# Refining a nanobody against a DUF2187 protein, swap by swap

The target is a DUF2187 domain-containing protein from Secundilactobacillus, possibly a single domain of it: MGEMSEIGAGRLVRCQHAQMRKSFIGRVHRVFGNRLVVEVMNFHFHDRRVVEQNQYKMVVEANDAKAMPIISCQQRKG

The starting binder is a nanobody (VHH) of 112 residues: EVQLVESGGGLVQAGGSLRLSCVASGIDVGTAVLAWYRQPPGNERDWVATILRGSTYYADSVKGRFTVSRDNAKNTLYLQMNSLEPEDTATYYCWDYLNEIWGQGTLVTVSS

Predicted complex (target, then binder):
């Protein structure tokens, strides 16, 4: 079961990035080659400065991202 | 250290209401991606609801009856459960996606 084969736009991924002290949760905006442009959704507070400096968007290598467990498909705006 | 502690479970009659709490430490409930799951006796853990920044998402089986909210001052996630049915009987867990941490769970029993 290959985690990279399940990564596409809109997918939630657990990411690592050299500028970040801890892993973070991203939503894939665009896939480009072996890289992902992700929106930072949730992150450890020690990484706040980096996340804010990058305006909540990071480019991560595909090998540094893992698809998160499938969430049931029901959605409702609050 | 990240911890999640659920409470508020108990025995309630069908048609009743109950509010569950998940008190967090080591994370900021206001910005975390958090979920409620439940595990009926003898069954797998099922997704109930997720809060993702300003949006909430619900399983079809609870939509319209359950509401997720949070109190940032108390660093607490809530699950308001209304119009309870016997099939809502389960141990309810909160889940922190970032740290992959479950709480210990709180048992809800709905009697007919």
């Amino acid at each position: 079961m290959g985690e990279m084969s399940e990564i596409g736009a809109g997918r939630l991924v657990r990411c690592q990035h050299a500028q970040m002290r801890k892993s973070f949760i991203g939503r894939v905006h665009r896939v480009f080659g072996n890289r992902l442009v992700v929106e930072v959704m949730n992150f450890h507070f020690h990484d706040r400065r980096v996340v804010e400096q990058n305006q909540y968007k990071m480019v991560v290598e595909a090998n540094d991202a893992k698809a998160m467990p499938i969430i049931s498909c029901q959605q409702r705006k609050g | 250290e990240v911890q999640l502690v659920e409470s508020g479970g108990g025995l309630v009659q069908a048609g009743g209401s109950l509010r569950l709490s998940c008190v967090a430490s080591g994370i900021d409930v206001g910005t975390a991606v958090l979920a409620w799951y439940r595990q009926p006796p003898g069954n797998e853990r099922d997704w109930v609801a997720t809060i993702l920044r300003g949006s909430t998402y619900y399983a079809d089986s609870v939509k319209g009856r359950f509401t997720v909210s949070r109190d940032n001052a108390k660093n607490t996630l809530y699950l308001q459960m209304n119009s309870l049915e016997p099939e809502d009987t389960a141990t309810y867990y909160c889940w922190d996606y970032l740290n992959e941490i479950w709480g210990q769970g709180t048992l809800v029993t709905v009697s007919s």

Numbering is sequential along each chain and follows no antibody scheme. The site spans target strands bearing Leu12, Arg14, Ile25, Arg27, Met41 and Asn42, loops that include His44 and Gln74 to Lys77, and a helix bearing Ile71.

All structures and binding outcomes here are computer predictions, not measurements. Each step alters the best design so far, called the template, and is compared with it.

## Step 1: N99H

Asn99 lies in CDR3 and has no assignable contacts, because the starting design cannot be placed reliably on the target. Histidine here is predicted to boost binding greatly, and the variant becomes the template. His99 only grazes target His44, so its own contacts hardly explain a gain this large.

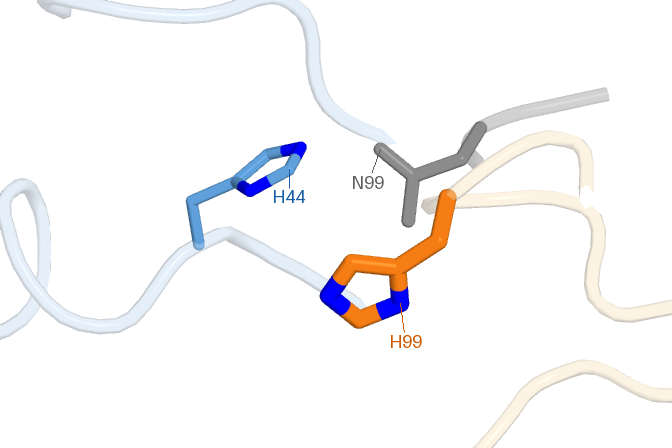
N99H beside target His44, with the old side chain gray, the new one orange and target residues blue. The close-ups each come from a single predicted structure, whose polar contacts are dashed; the text follows the consensus of the predictions, so the two can differ.

## Step 2: S55R

Ser55, in CDR2, hydrogen-bonds to target Arg27. With arginine in its place, the modelled interaction gets much weaker, and the swap is dropped. No dependable pose remains, perhaps because a long, positive side chain now faces another arginine.

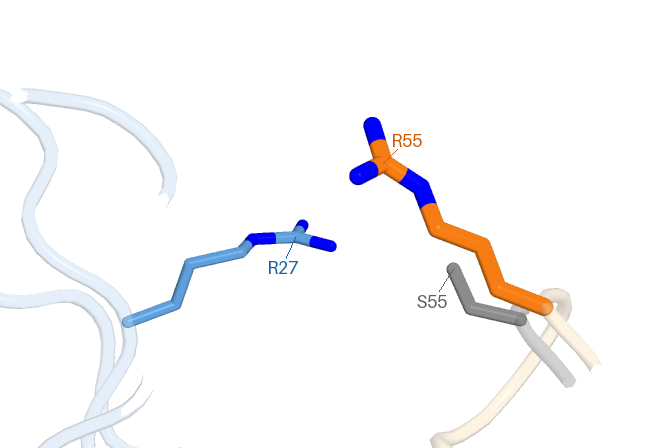
S55R near target Arg27.

## Step 3: A32Q

Ala32, in CDR1, lightly brushes target Asn42. The calculation disfavors glutamine, so alanine stays. Gln32 does hydrogen-bond to Asn42, and binder Tyr97 gains contact with target Ile70. Added contacts evidently need not help; the longer side chain may be awkward to accommodate.

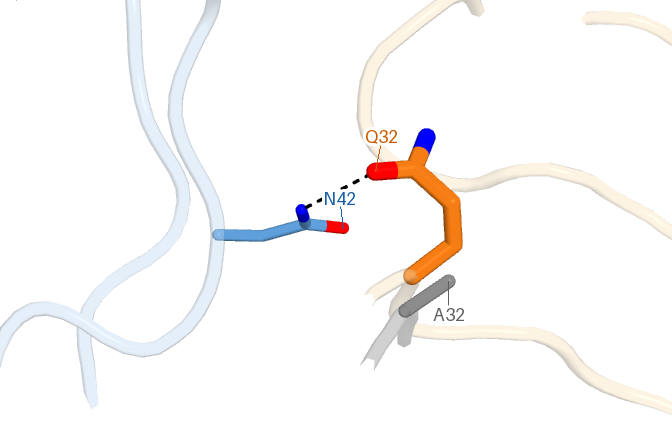
A32Q near target Asn42.

## Step 4: R53K + Y57F

In CDR2, Arg53 forms a salt bridge with target Glu39 and rests against Met41, while Tyr57 skims target Gly10, Arg27 and Gln74. The double swap scores below the template and is discarded. Lys53 keeps the Met41 contact but not the salt bridge, and Phe57 makes no lasting contact. Either loss could be responsible.

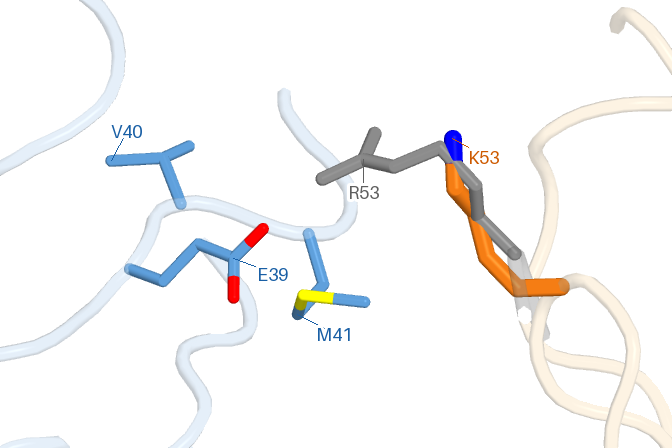
R53K with target Glu39, Val40 and Met41.

## Step 5: R53G + Y97F

Arg53 again starts against target Glu39 and Met41. Tyr97, in CDR3, makes a backbone hydrogen bond to target Arg14 and lies against Ile25, Met68 and Ile71. The pair is predicted to diminish binding sharply and is not kept. The binder no longer settles in a clear position, and the effect of losing the arginine cannot be separated from that of losing the tyrosine hydroxyl.

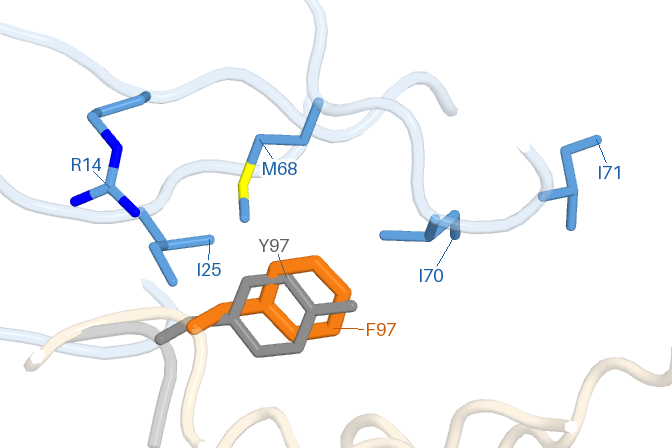
Y97F among target Arg14, Ile25, Met68, Ile70 and Ile71.

## Step 6: D28Y

Asp28, in CDR1, has no stable contact with the target. Tyrosine is favored by the calculation and enters the template.

Tyr28 leans on target Phe45, and the pose shifts. Binder Thr31 now hydrogen-bonds to the backbone of target Met41 and touches Met41 and Tyr56. In exchange, binder Trp47 leaves target Ile70 and Ile71, and Ser55 loses its bond to target Arg27. The ring probably helps seat CDR1 on an aromatic patch that aspartate could not use.

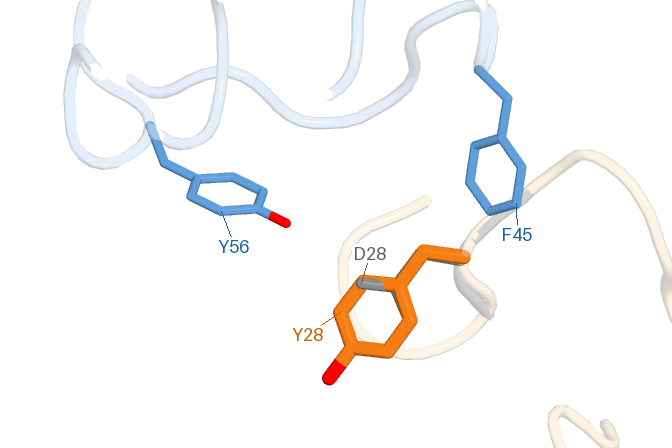
D28Y near target Phe45 and Tyr56, with the old binder laid onto the new pose.

## Step 7: A32V

In the shifted pose, Ala32 sits against target Asn42. Valine scores far below it and is rejected. The model finds no reliable placement for this variant. Together with the glutamine result, this suggests there is little room for more than a methyl group.

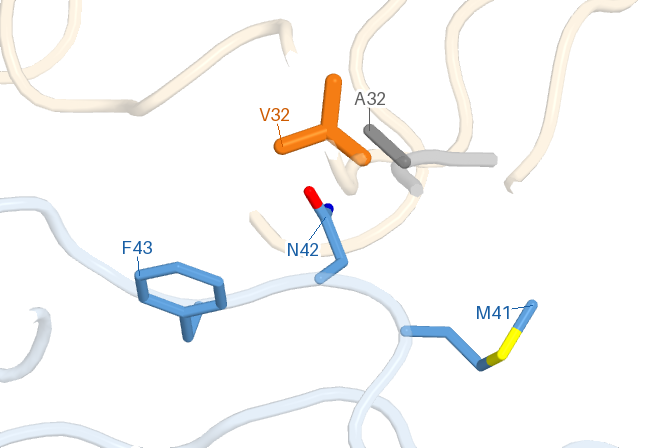
A32V beside target Met41, Asn42 and Phe43.

## Step 8: Y28R

Tyr28 rests on target Phe45. With arginine there, the modelled interaction gets weaker, so tyrosine remains. Arg28 finds no steady partner, the pose moves, and binder Thr31 loses its hold on target Met41 and Tyr56. Binder Trp47, Leu98 and Glu100 gain contacts with target Ile70, His44 and Arg14, respectively, but these apparently cannot make up for loosening CDR1.

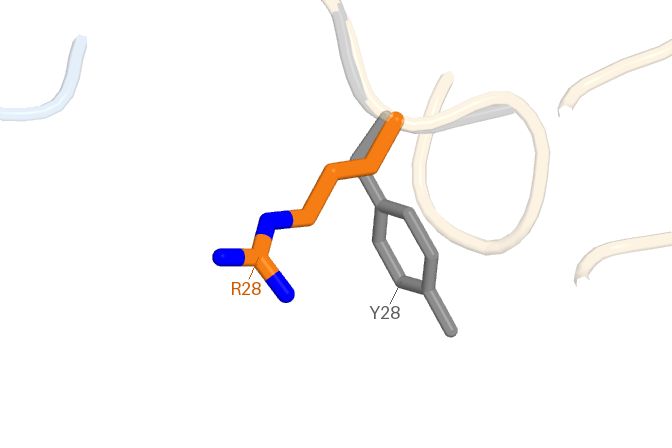
Y28R with the old binder laid onto the new pose and no target residue close enough to draw.

## Step 9: L52V + R53G

Leu52, in CDR2, contacts target Leu12 and Met41. Arg53 touches Met41, pairs with Glu39 and makes a backbone hydrogen bond to Arg27, but also brings its positive charge close to that target arginine. Together the swaps are predicted to boost binding, and both join the template.

Val52 nestles against Leu12 and Arg27, Gly53 only skims Arg27 and Met41, and framework Asp46 gains a salt bridge to target Arg76. Relief of crowding or charge repulsion may outweigh the lost Glu39 pairing, though neither swap can be credited alone. R53G also appeared in step 5, with another partner and template, so its value may depend on context.

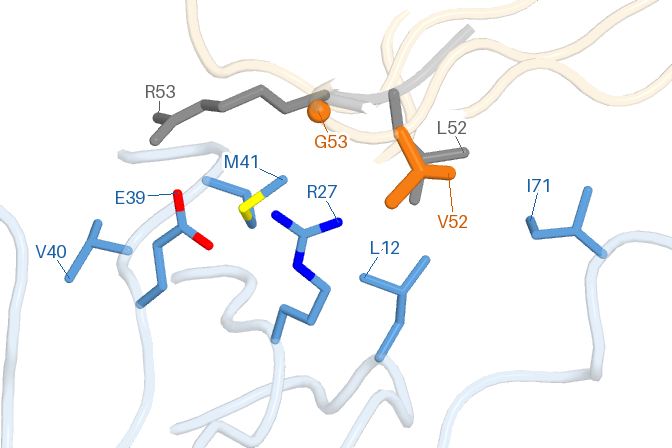
L52V + R53G with target Leu12, Arg27, Glu39, Val40, Met41 and Ile71.

## Step 10: L98I

Leu98, in CDR3, fits against target Phe24, Ile25, Asn42, Phe43 and His44. Its isomer isoleucine is strongly disfavored by the calculation and is set aside. Ile98 reaches target Ser23 but loses His44. Contacts rearrange elsewhere too, and the bridge from binder Asp46 to target Arg76 breaks. Since both side chains are equally large and hydrophobic, shape is the likely issue.

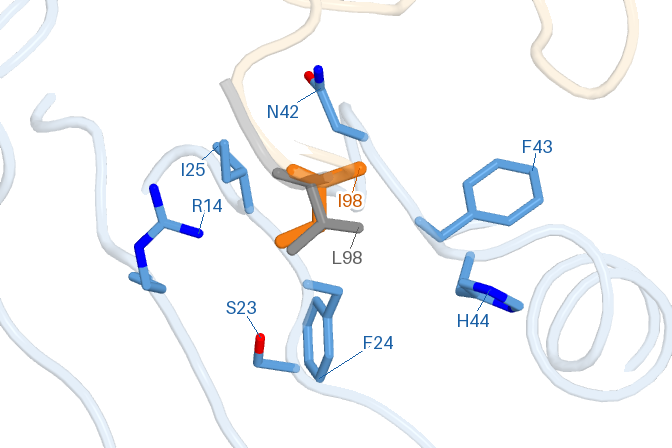
L98I among target Arg14, Ser23 to Ile25 and Asn42 to His44.

## Step 11: Y28L

In the current template, Tyr28 lies against target Tyr56. Leucine is predicted to diminish binding, leaving the template unchanged. Leu28 touches target Phe43 and Phe45 instead, and binder Asp46 loses its salt bridge. Hydrophobicity alone seems insufficient here; a flat ring may suit the patch better.

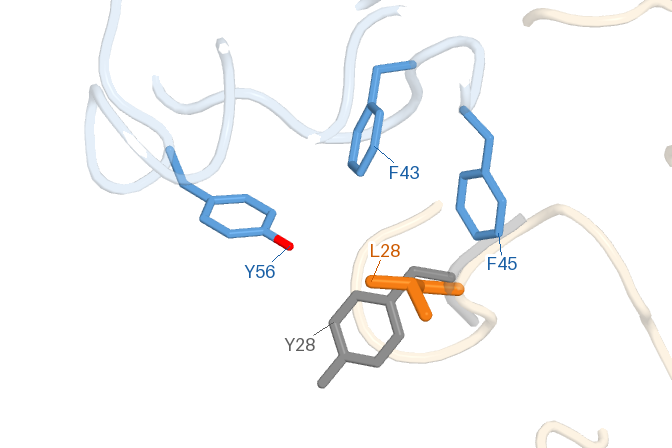
Y28L near target Phe43, Phe45 and Tyr56.

## Step 12: D96N + Y97F

In CDR3, Asp96 hydrogen-bonds to target Asn42, while Tyr97 bonds through its backbone to target Arg14 and contacts Met68 and Ile71. The variant scores far below the template and goes no further.

Asn96 merely brushes Asn42. Phe97 keeps Arg14 and Met68 but loses Ile71, and the Asp46 salt bridge disappears. Both variants containing Y97F fare badly, which casts suspicion on it, but each includes another swap.

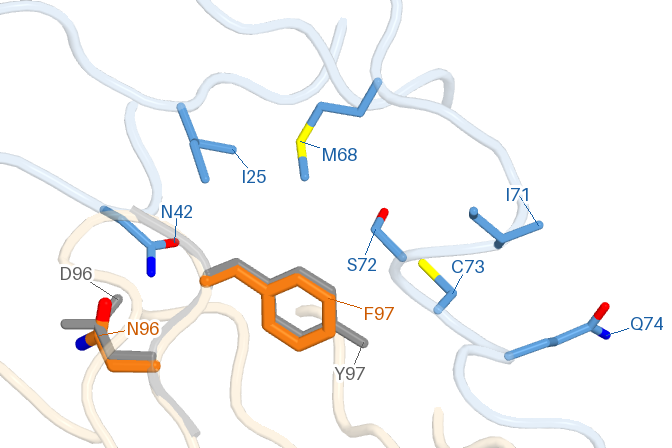
D96N + Y97F with target Ile25, Asn42, Met68 and Ile71 to Gln74.

## Step 13: A32L + G53P

Ala32 now shares a backbone-to-backbone hydrogen bond with target Met41, and Gly53 lightly touches target Arg27 and Met41. The modelled interaction gets far weaker, and neither swap is retained. The pose becomes uncertain. Leucine may overfill position 32, in line with the earlier swaps there, but proline could also distort CDR2 by restricting its backbone.

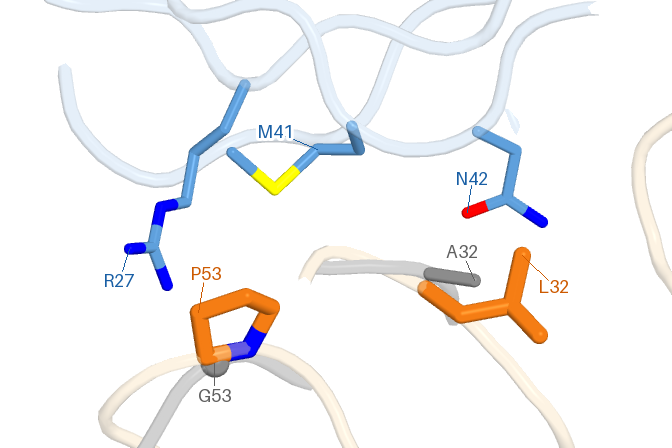
A32L + G53P near target Arg27, Met41 and Asn42.

## Step 14: L98D

This swap replaces the leucine that lies against target Phe24, Ile25 and Asn42 to His44. Aspartate is predicted to diminish binding severely, so Leu98 stays. No trustworthy pose emerges. A short, charged side chain is probably costly to bury on this largely nonpolar surface.

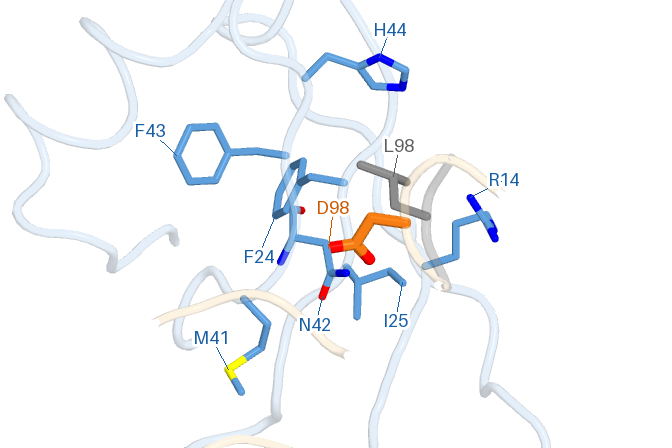
L98D laid onto the earlier design's pose, with target Arg14, Phe24, Ile25 and Met41 to His44.

## Step 15: V52W

Val52 contacts target Leu12 and Arg27. The calculation disfavors tryptophan, and valine is kept. Trp52 holds both contacts and adds target Met41, while binder Val33 gains target Asn42. However, binder Thr31 no longer rests on Met41, and the Asp46 salt bridge is lost. The bulky ring may gain its contact at its neighbors' expense.

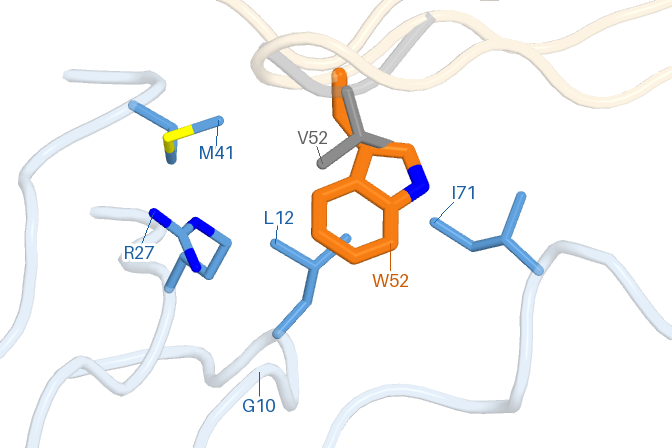
V52W among target Gly10, Leu12, Arg27, Met41 and Ile71.

## Step 16: G53H + Y57L

Gly53 makes only glancing contact with target Arg27 and Met41, and Tyr57 now rests on target Ile71. This combination scores below the template and is dropped. His53 meets target Glu39 and Met41, and Leu57 still reaches Ile71, but binder Trp47 loses target Gln74. The contacts do not reveal which swap costs more.

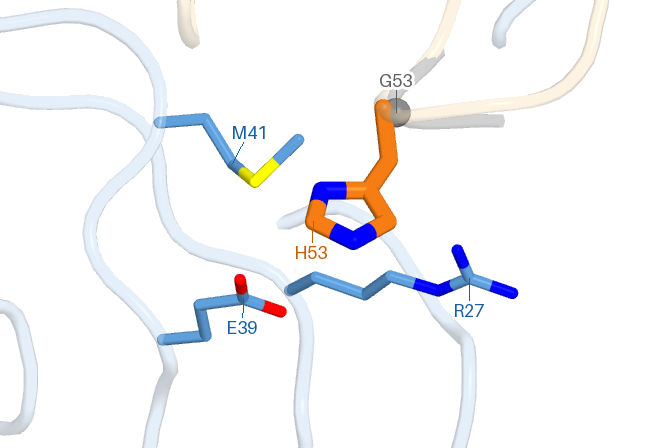
G53H with target Arg27, Glu39 and Met41.

## Step 17: L98Y

Tyrosine takes the place of Leu98, whose contacts run from target Phe24 and Ile25 across to Asn42, Phe43 and His44. The modelled interaction weakens greatly, and the template stands.

Tyr98 makes a backbone hydrogen bond to target Arg14 and bonds to the backbone of Ser23, yet loses Phe43 and His44. Binder Val52 also leaves target Leu12, and the Asp46 salt bridge opens. The ring probably fits too poorly for the new bonds to compensate.

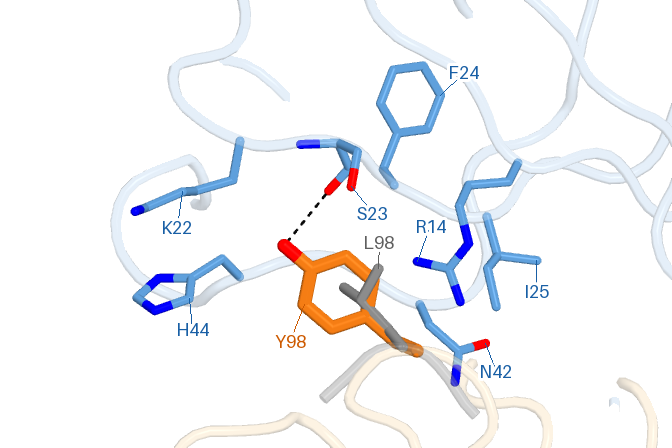
L98Y among target Arg14, Lys22 to Ile25, Asn42 and His44.

## Step 18: L98V

Leu98 spans the space between target Ile25 and His44, and valine is one carbon shorter. The swap is heavily disfavored by the calculation and is not adopted. The binder cannot be positioned with any certainty. Valine likely lacks the reach and, like isoleucine, branches too near the backbone.

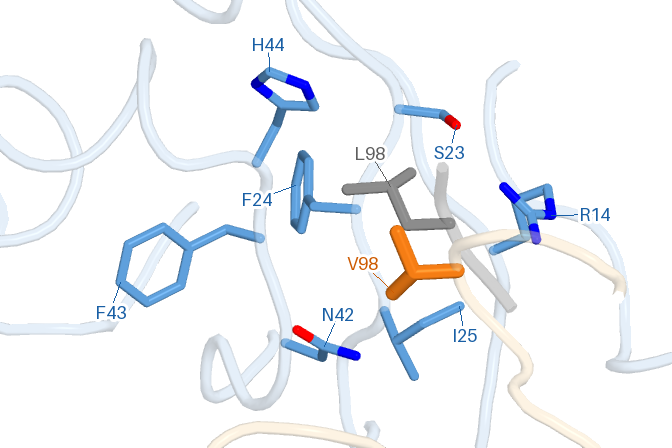
L98V with target Arg14, Ser23 to Ile25 and Asn42 to His44.

## Step 19: L98T

Threonine brings a hydroxyl to the spot where Leu98 meets target Phe24, Ile25 and their neighbors. It scores far below leucine, which remains. Again there is no dependable pose. Threonine has roughly valine's shape with added polarity, so it plausibly shares the same poor fit.

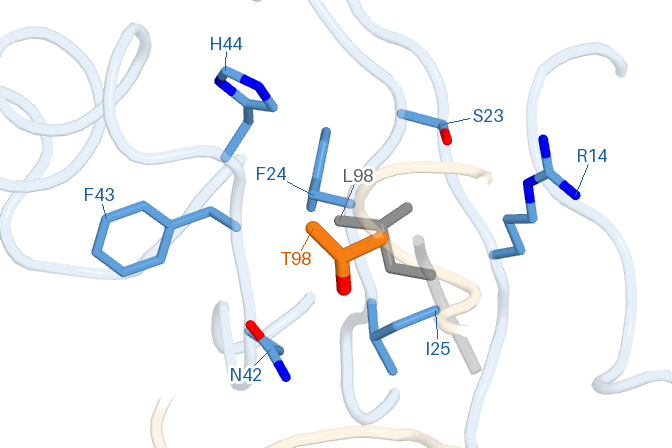
L98T with target Arg14, Ser23 to Ile25 and Asn42 to His44.

## The resulting design

The best design is the template from step 9, carrying D28Y + L52V + R53G + N99H: EVQLVESGGGLVQAGGSLRLSCVASGIYVGTAVLAWYRQPPGNERDWVATIVGGSTYYADSVKGRFTVSRDNAKNTLYLQMNSLEPEDTATYYCWDYLHEIWGQGTLVTVSS

It is predicted to bind far better than the starting nanobody, and its interface is modelled with confidence.

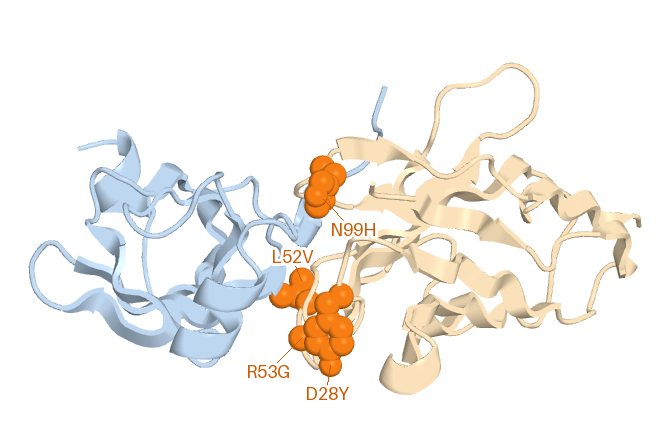
The whole final complex, with the target pale blue, the binder pale orange and side chains that differ from the start as orange spheres.

## What this target wants from a binder

In CDR3, the predictions favor leucine at 98, against target Phe24, Ile25 and Asn42 to His44. Every alternative tried, whether isomeric, shorter, aromatic or charged, fares far worse. Histidine is favored over asparagine at 99 and ultimately hydrogen-bonds to target His44. Binder Asp96 bonds to target Asn42, Tyr97 covers target Met68 and Ile71, and Glu100 forms a salt bridge with target Arg14. Asp96 and Tyr97 look worth keeping, though neither was changed alone.

In CDR1, the predictions favor tyrosine at 28, beside target Tyr56, over aspartate, arginine or leucine. They also favor little bulk at 32, where alanine lets binder residues 31 to 33 lie along target Met41 and Asn42.

In CDR2, the compact pair Val52 and Gly53 is favored near target Leu12 and Arg27, while Thr50 and Tyr57 contact target Ile71. Framework residues 44 to 47 hold the target's Gln74 to Lys77 stretch through backbone bonds, packing and the Asp46 salt bridge, which many disfavored variants lose.

Overall, the predictions argue against enlarging positions 32 and 52, placing arginine at 55 near target Arg27, and reshaping Leu98. They favor side chains that fit without disturbing the rest of the interface over those that simply add contacts.